# Mutating a minibinder against a bacterial Pleckstrin homology domain-containing protein

The binder covers a sheet face and an exposed strand edge on a bacterial Pleckstrin homology domain-containing protein. The face is largely hydrophobic with a charged rim, and the edge offers backbone hydrogen bonds. Our 66-residue minibinder lays its first helix across the face and a strand along the edge.

Target sequence: MNGEQIEHAYRLVRDAVLFTNRRPILIDKQGLFGKKVEYLSIPYKSVVRFSVESAGHFDLEAELKLWTSGMSNPIQKTFGKAVNIYEVQGLLAEYMGR

Starting binder: EEESISFKFPLPDSSIADAFVLAAIYFDKMNGDDDEEKLEKKLKQVREEAEGKDPDEIVVVEVDVQ

Predicted starting complex, target first:
Amino acid sequence: MNGEQIEHAYRLVRDAVLFTNRRPILIDKQGLFGKKVEYLSIPYKSVVRFSVESAGHFDLEAELKLWTSGMSNPIQKTFGKAVNIYEVQGLLAEYMGR
Amino acid sequence: EEESISFKFPLPDSSIADAFVLAAIYFDKMNGDDDEEKLEKKLKQVREEAEGKDPDEIVVVEVDVQ
């Protein structure tokens, strides 16, 4: 655990997005009753681009897409109204520019 | 006598196993889960699955808690 710290954390309905000082870590509860958990590490330099789109009326949900090197399909995460998606966008832009 | 390559004192690094262990602990806290035995099983599985993975690559680990 030395050398890496969680700097920002967002809890979603079944998922979480953690931003460490070194990488985003995406956590996805899967399967019936959440019996499986998936952990995905994406180095910031592997993020080719990202987009943020509002979903539903009144921006009640937002979708973050991450395109990564070596993968043709983007990683998608849907954030509910409790999360300021533009804050997430700003964090990504800042970490990627470092 | 000659096990000079074995390190007892790991360098500070961001190994995938350590990163996922940290993430698993934090996720359990976010969900209010305080079952230590269940957490220890998850951490063991996370570490085993992530061992040896390259931190410069995109890594996926899936843990089955039962």

All structures and outcomes here are computed, and none is measured. Target residues are labelled as such; the rest are the binder's.

## Round 1: Ala23Val + Phe27Val + Val59Gln + Gln66Arg

Computed binding goes down sharply from the start, leaving no reliable pose. In the helix, Phe27 had rested against target Ala16, Ile27, Lys29 and Val37, and Ala23 against target Ile25 and Tyr39. Valine may underfill the first site and crowd the second, though the mutations cannot be separated.

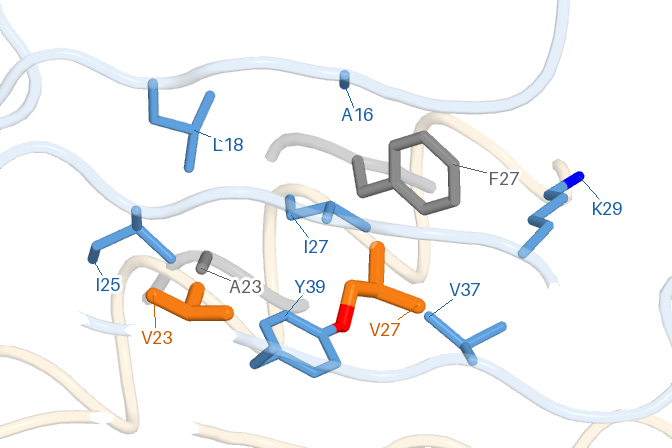
Phe27Val and Ala23Val near target Ile25, Ile27 and Tyr39, with old side chains gray, new ones orange and target residues blue. Here and below, any dashes link polar atoms that lie close in one sampled model; the text follows the consensus of the predictions, so the two can differ.

## Round 2: Glu3Pro + Ile5Glu + Ile16Leu + Ala24Val

This set is predicted to be beneficial and becomes the running best. Leu16 leans on target Arg23, which isoleucine only grazed, and Val24 offers target Tyr39 a larger nonpolar group. Positions 3 and 5 make no lasting contact. Better helix packing may outweigh what Ser14 and Phe20 lose at the interface.

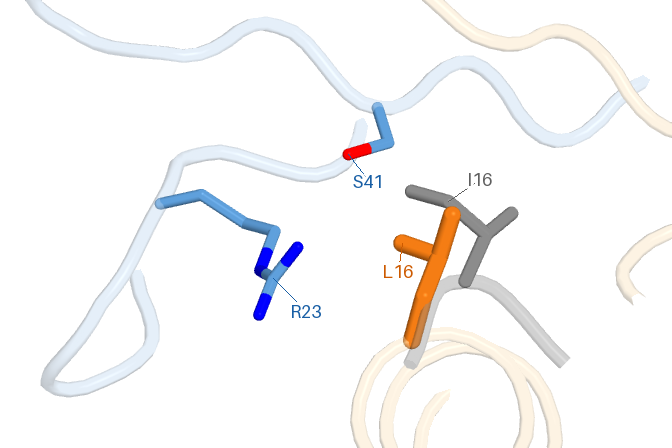
Ile16Leu beside target Arg23 and Ser41.

## Round 3: Ile58Pro + Val60Lys

The pair is predicted to be neutral and is not kept. Lys60, on the strand, forms a salt bridge with target Glu38, but Glu62 now sits near that same acid. Pro58 keeps target Ser46 while losing target Ile42 and Thr68. Gains and losses plausibly cancel.

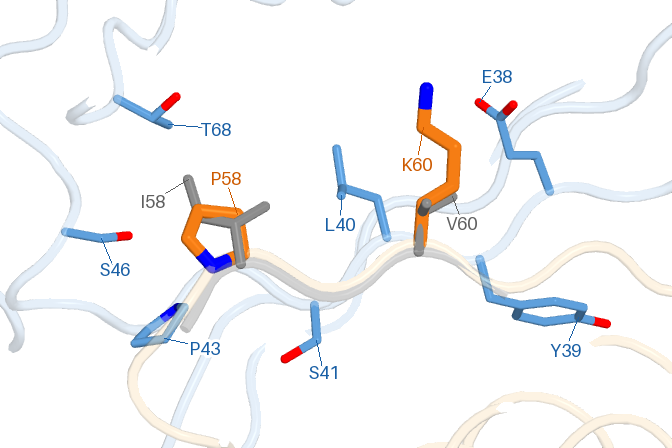
Ile58Pro and Val60Lys with target Glu38, Ser46 and Thr68.

## Round 4: Tyr26Asp + Glu57Asn

The prediction is strongly deleterious, with no dependable pose. Tyr26 had covered target Ile6, Ala9 and Leu18, whereas Glu57 only skimmed the surface. The cost of burying a carboxylate on that nonpolar patch is the likelier cause.

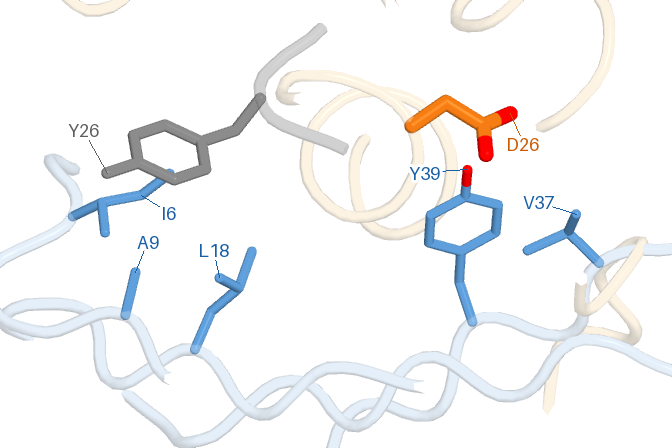
Tyr26Asp, overlaid on the earlier pose, near target Ile6, Ala9 and Leu18.

## Round 5: Leu16Trp + Leu22Gln + Asn31Tyr + Asp56Val

Computed binding drops steeply, and the binder's placement becomes uncertain. Asn31 had hydrogen-bonded to target Arg11, Asp56 had paired with target Lys45, and the leucines had touched target Arg23 and Glu4. Lost polar partners or the bulky new rings could be responsible.

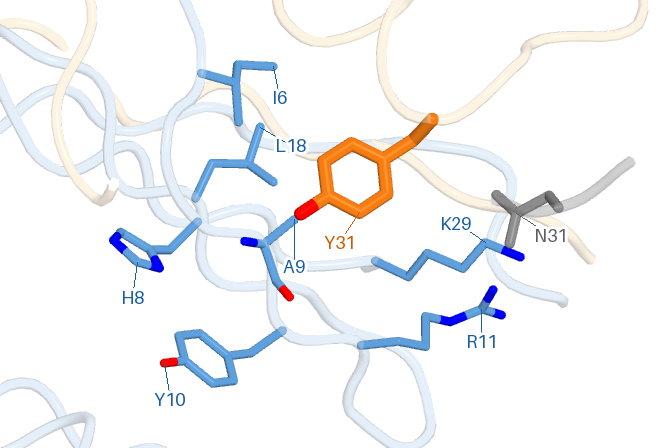
Asn31Tyr, overlaid on the earlier pose, near target Arg11 and Lys29.

## Round 6: Phe20Leu + Met30Val + Glu57Arg + Ile58Val

These mutations are predicted to be highly deleterious, and no clear pose emerges. Phe20 had lain on target Tyr39 and Ser41, Met30 on target Arg11 and Ala16, and Ile58 on target Ile42, Ser46 and Thr68. Shrinking them together probably leaves gaps.

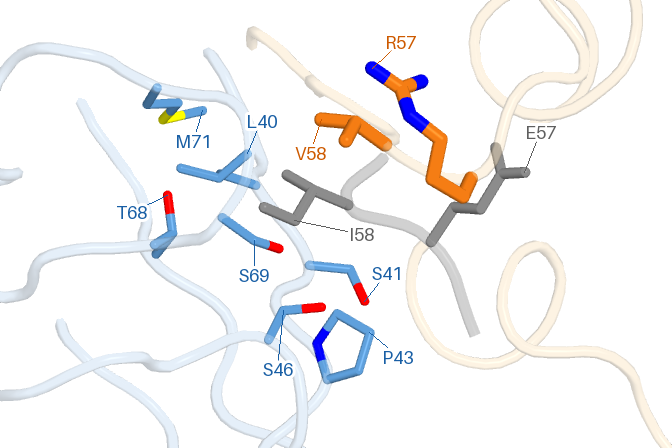
Ile58Val and Glu57Arg, overlaid on the earlier pose, near target Pro43, Ser46 and Thr68.

## Round 7: Tyr26Val + Lys44Gln + Ile58Pro + Glu62Thr

Computed binding holds level, so the running best stays. Val26 still reaches target Ile6 and Leu18, suggesting that this site can do without a ring. Pro58 again retains only target Ser46, Thr62 keeps target Lys36, and position 44 has no stable contact.

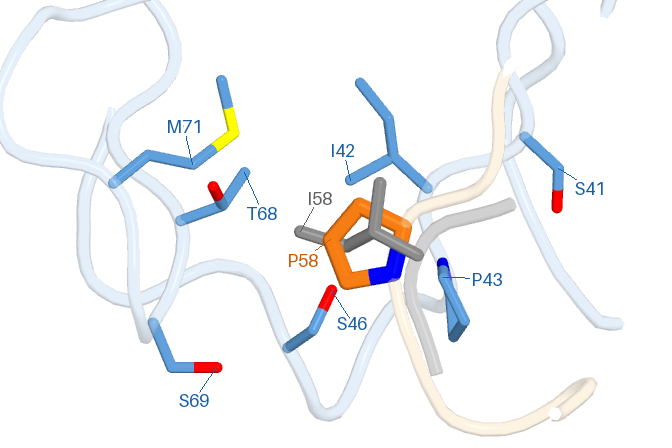
Ile58Pro beside target Ile42, Ser46 and Thr68.

## Round 8: Leu16Ile + Asp56Pro + Val61Ala + Val65Lys

Here computed binding goes far down, without a trustworthy pose. Proline cannot keep Asp56's salt bridge to target Lys45. Val61 and Val65 had made backbone hydrogen bonds with target Tyr39 and Lys35, and residues less inclined to form strands may loosen that pairing.

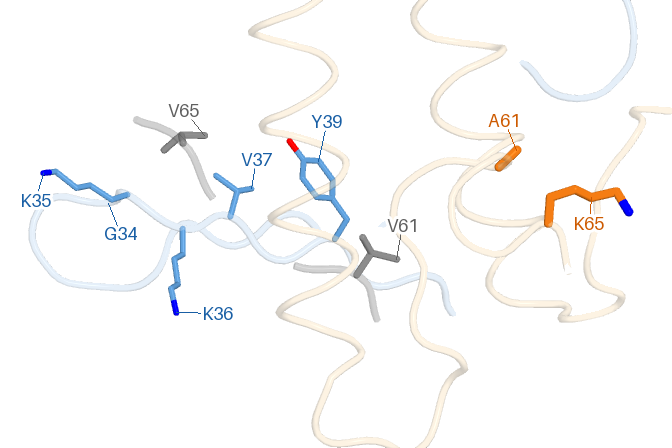
Val65Lys and Val61Ala, overlaid on the earlier pose, along target Lys35, Val37 and Tyr39.

## Round 9: Ser15Asp + Phe27Lys + Ile58Glu + Glu62Trp

The combination is predicted to be severely deleterious, and its pose is unresolved. Charges replace both Phe27, which covered target Ile27 and Val37, and Ile58, which met target Ile42. Stripping water from them at these nonpolar sites is probably costly.

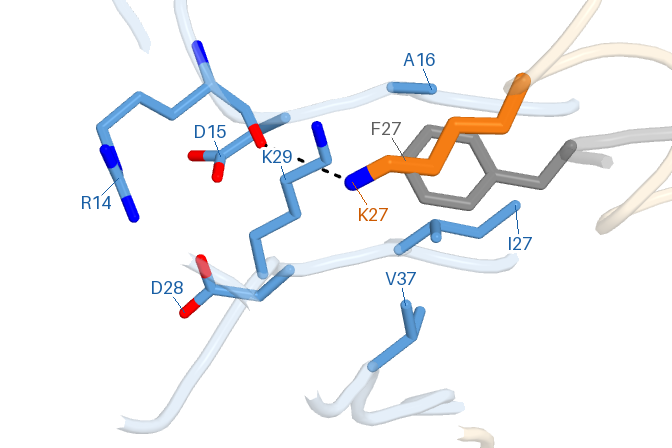
Phe27Lys among target Ala16, Ile27, Lys29 and Val37.

## Round 10: Val24Phe + Phe27Ala + Val59Tyr + Glu62Lys

Computed binding falls a long way, and the binder shifts. Phe24 sits on target Ala9, Leu18 and Ile27 instead of target Tyr39, Ala27 has no stable partner, and Asp56 loses its salt bridge. Tyr59 gains a hydrogen bond to target Arg23, but apparently neither this nor the relocated ring compensates.

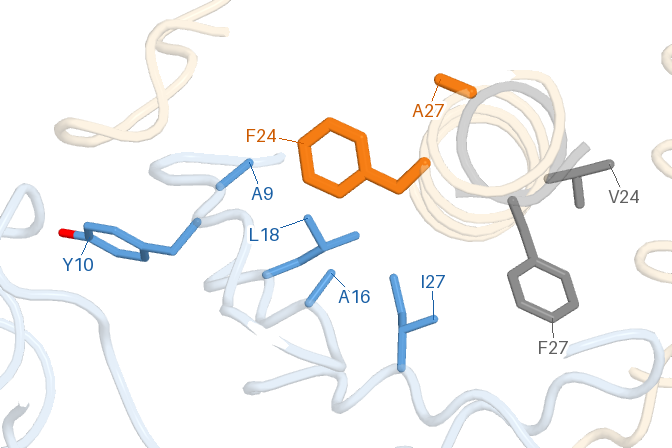
Phe27Ala and Val24Phe near target Ala9, Leu18 and Ile27, with the old binder overlaid on the new pose.

## Round 11: Glu2Asp + Leu22Lys + Tyr26Ile + Glu57Gly

The predicted effect is neutral, and the round 2 design remains the running best. Lys22 hydrogen-bonds to the backbone of target Glu4, while Ile26 keeps only target Ile6. The new bond may offset thinner packing.

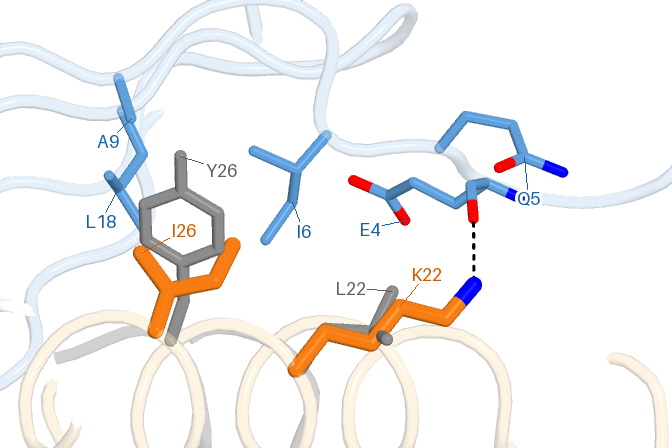
Tyr26Ile and Leu22Lys with target Glu4, Ile6 and Leu18.

## Round 12: Ala19Leu + Glu62Thr

Computed binding goes up, and both mutations are carried forward. Ala19 had touched target Glu4; leucine reaches from the helix into a pocket lined by target Ile6, Thr20, Arg23 and Ile25. Glu5 also gains backbone pairing with target Ala9, although Ala23, Tyr26 and Val65 lose some packing. Thr62 simply stays against target Lys36, so filling the pocket is the likelier explanation.

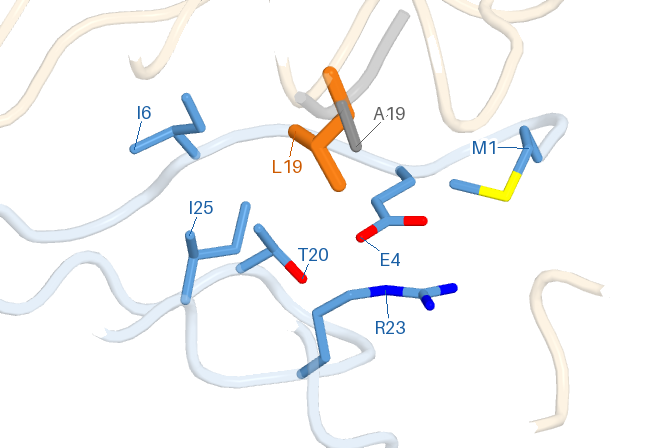
Ala19Leu among target Ile6, Thr20, Arg23 and Ile25.

## Round 13: Leu22His + Met30Ile + Glu57Lys + Val63Phe

This set is predicted to be deleterious. Ile30 lacks methionine's contact with target Ala16 and its backbone hydrogen bond to target Arg11, and His22 largely withdraws from target Ile6. Phe63 preserves the strand contacts, which points toward the helix as the problem.

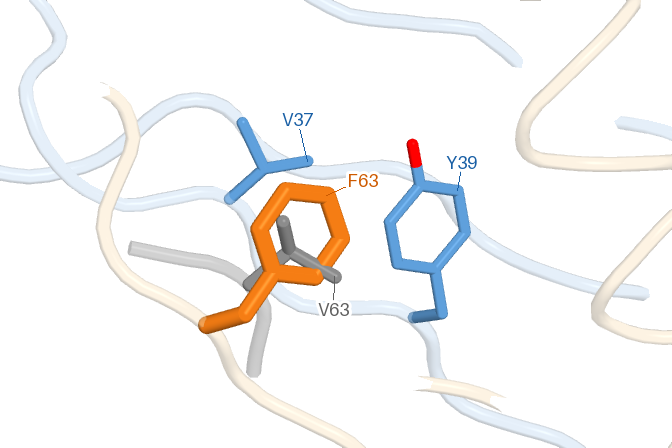
Val63Phe beside target Val37 and Tyr39.

## Round 14: Glu1Gln + Phe9Leu + Asp13Val + Val60Lys

Computed binding rises, giving a new running best. In the loop, Val13 packs and pairs its backbone with target Glu4, which aspartate may have repelled. Lys60 again bridges to target Glu38, now with threonine at 62 instead of the acid present in round 3. Either gain could contribute.

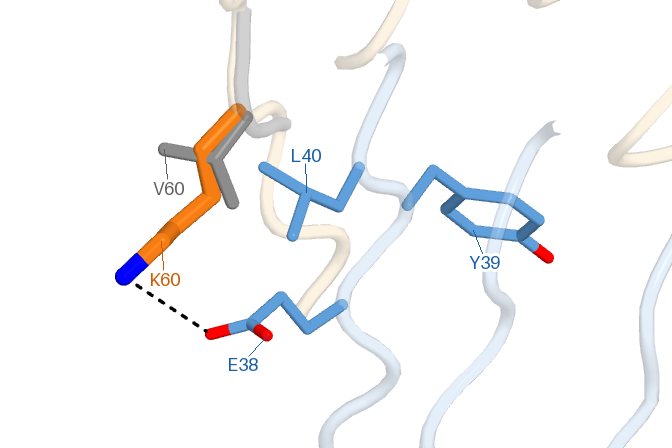
Val60Lys beside target Glu38 and Leu40.

## Round 15: Ser4Ile + Tyr26Val

Computed binding is essentially unchanged, and the pair is dropped. Ile4 makes no persistent contact, and Val26 only brushes target Ile6 and Leu18. Met30 picks up target Ala9, perhaps covering for the missing ring.

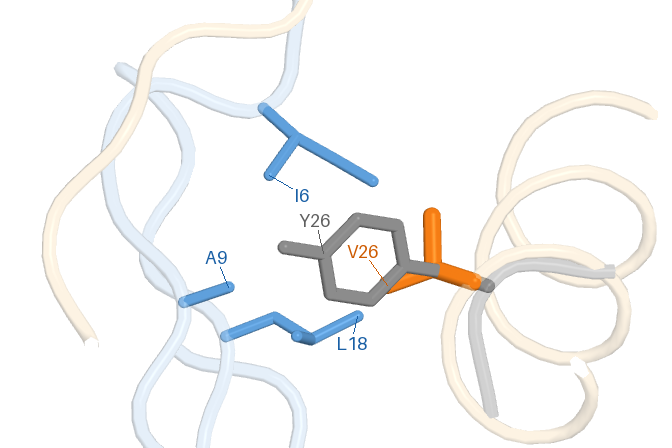
Tyr26Val near target Ile6, Ala9 and Leu18.

## Round 16: Glu5Tyr + Lys8Gln + Leu19Asp + Thr62Met

A strongly deleterious effect is predicted, with no credible pose. Aspartate brings a charge to the pocket that Leu19 filled between target Ile6 and Ile25. That is the chief suspect, although the other mutated residues also contacted the target.

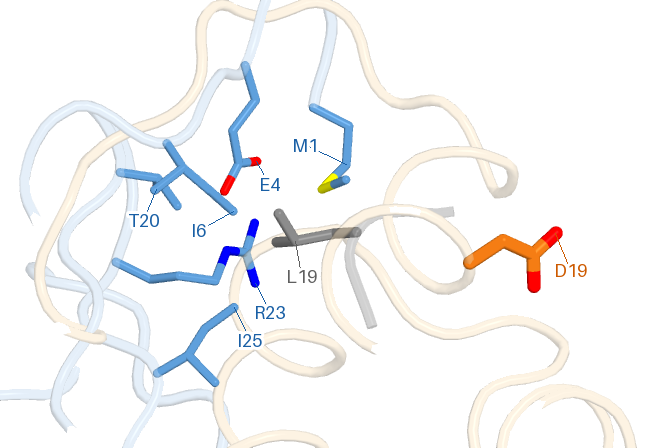
Leu19Asp, overlaid on the earlier pose, among target Ile6, Thr20 and Ile25.

## Round 17: Val13Ile + Ser14Asp + Val24Ala + Val61Leu

Computed binding goes down. Ile13 still touches target Glu4 but loses the backbone pairing, and Asp14 puts an acid back into this loop. Ala24 retains target Tyr39 while neighbouring Ala23 loses it. Leu61 stays paired, so the loop and helix seem likelier causes than the strand.

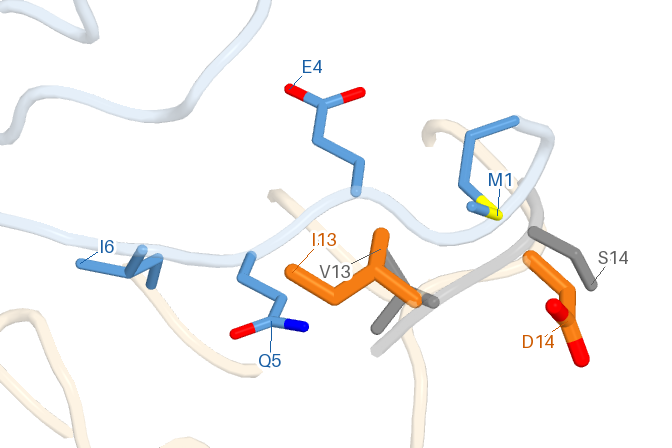
Val13Ile and Ser14Asp near target Met1 and Glu4.

## Round 18: Ser4Ile + Ser6Val + Phe7Leu + Leu43Glu

Together these are predicted to be neutral, and none is retained. Val6 gives up a hydrogen bond to target His8 and Leu7 leaves target Ile6, but Ile4 gains backbone pairing with target Ala9. This terminal segment seems able to trade contacts.

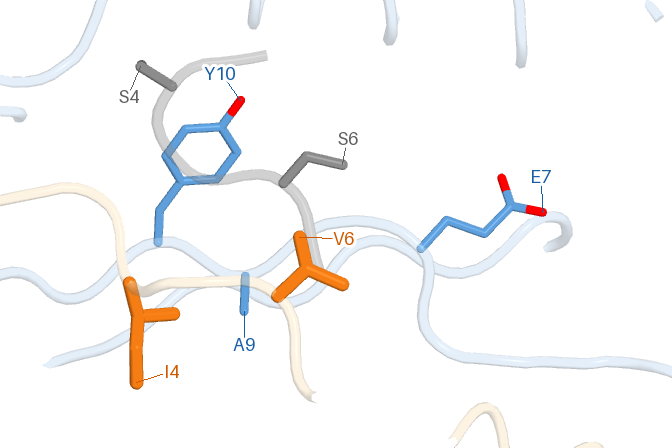
Ser4Ile and Ser6Val near target Glu7, Ala9 and Tyr10, with the old binder overlaid on the new pose.

## Round 19: Phe7Leu + Leu16Gln + Val24Ile + Val59Ala

Computed binding declines. Leu7 again loses target Ile6, and Leu19 slips off target Thr20. Yet Ile24 keeps target Tyr39 and Ala59 still pairs with target Ser41, so the contacts explain the result only partly.

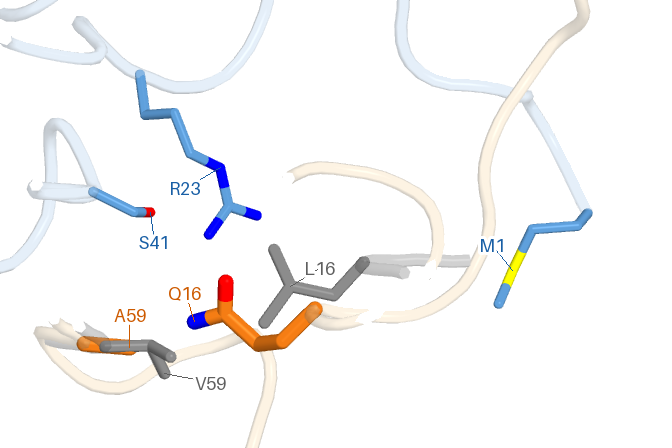
Val59Ala and Leu16Gln near target Met1, Arg23 and Ser41.

## The final design

The overall best comes from round 14, with computed binding far above the start. It carries Glu1Gln + Glu3Pro + Ile5Glu + Phe9Leu + Asp13Val + Ile16Leu + Ala19Leu + Ala24Val + Val60Lys + Glu62Thr.

Final sequence: QEPSESFKLPLPVSSLADLFVLAVIYFDKMNGDDDEEKLEKKLKQVREEAEGKDPDEIVKVTVDVQ

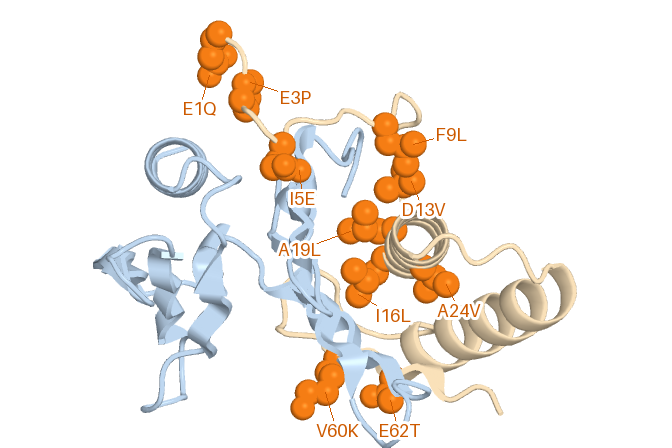
The final complex, with the target pale blue, the binder pale orange and side chains that differ from the start as orange spheres.

## What this target wants

Because mutations always come in groups, individual preferences are inferences. The predictions favor a hydrophobic helix face: Leu19 in the pocket by target Ile6 and Ile25, Phe20 with compact Ala23 and Val24 around target Tyr39, Phe27 over target Ile27 and Val37, and Met30 reaching target Ala16. Position 26 accepts tyrosine, valine or isoleucine.

Along the edge, they favor backbone pairing through valines 59, 61 and 63, with nonpolar Ile58 alongside. At the rim, they favor Asp56 opposite target Lys45, Lys60 opposite target Glu38 with position 62 uncharged, Asn31 by target Arg11, and Val13 against target Glu4.

The predictions argue against charge at 19, 27 or 58, aspartate at 26, a smaller residue in place of Phe27, and trimming several packing side chains at once.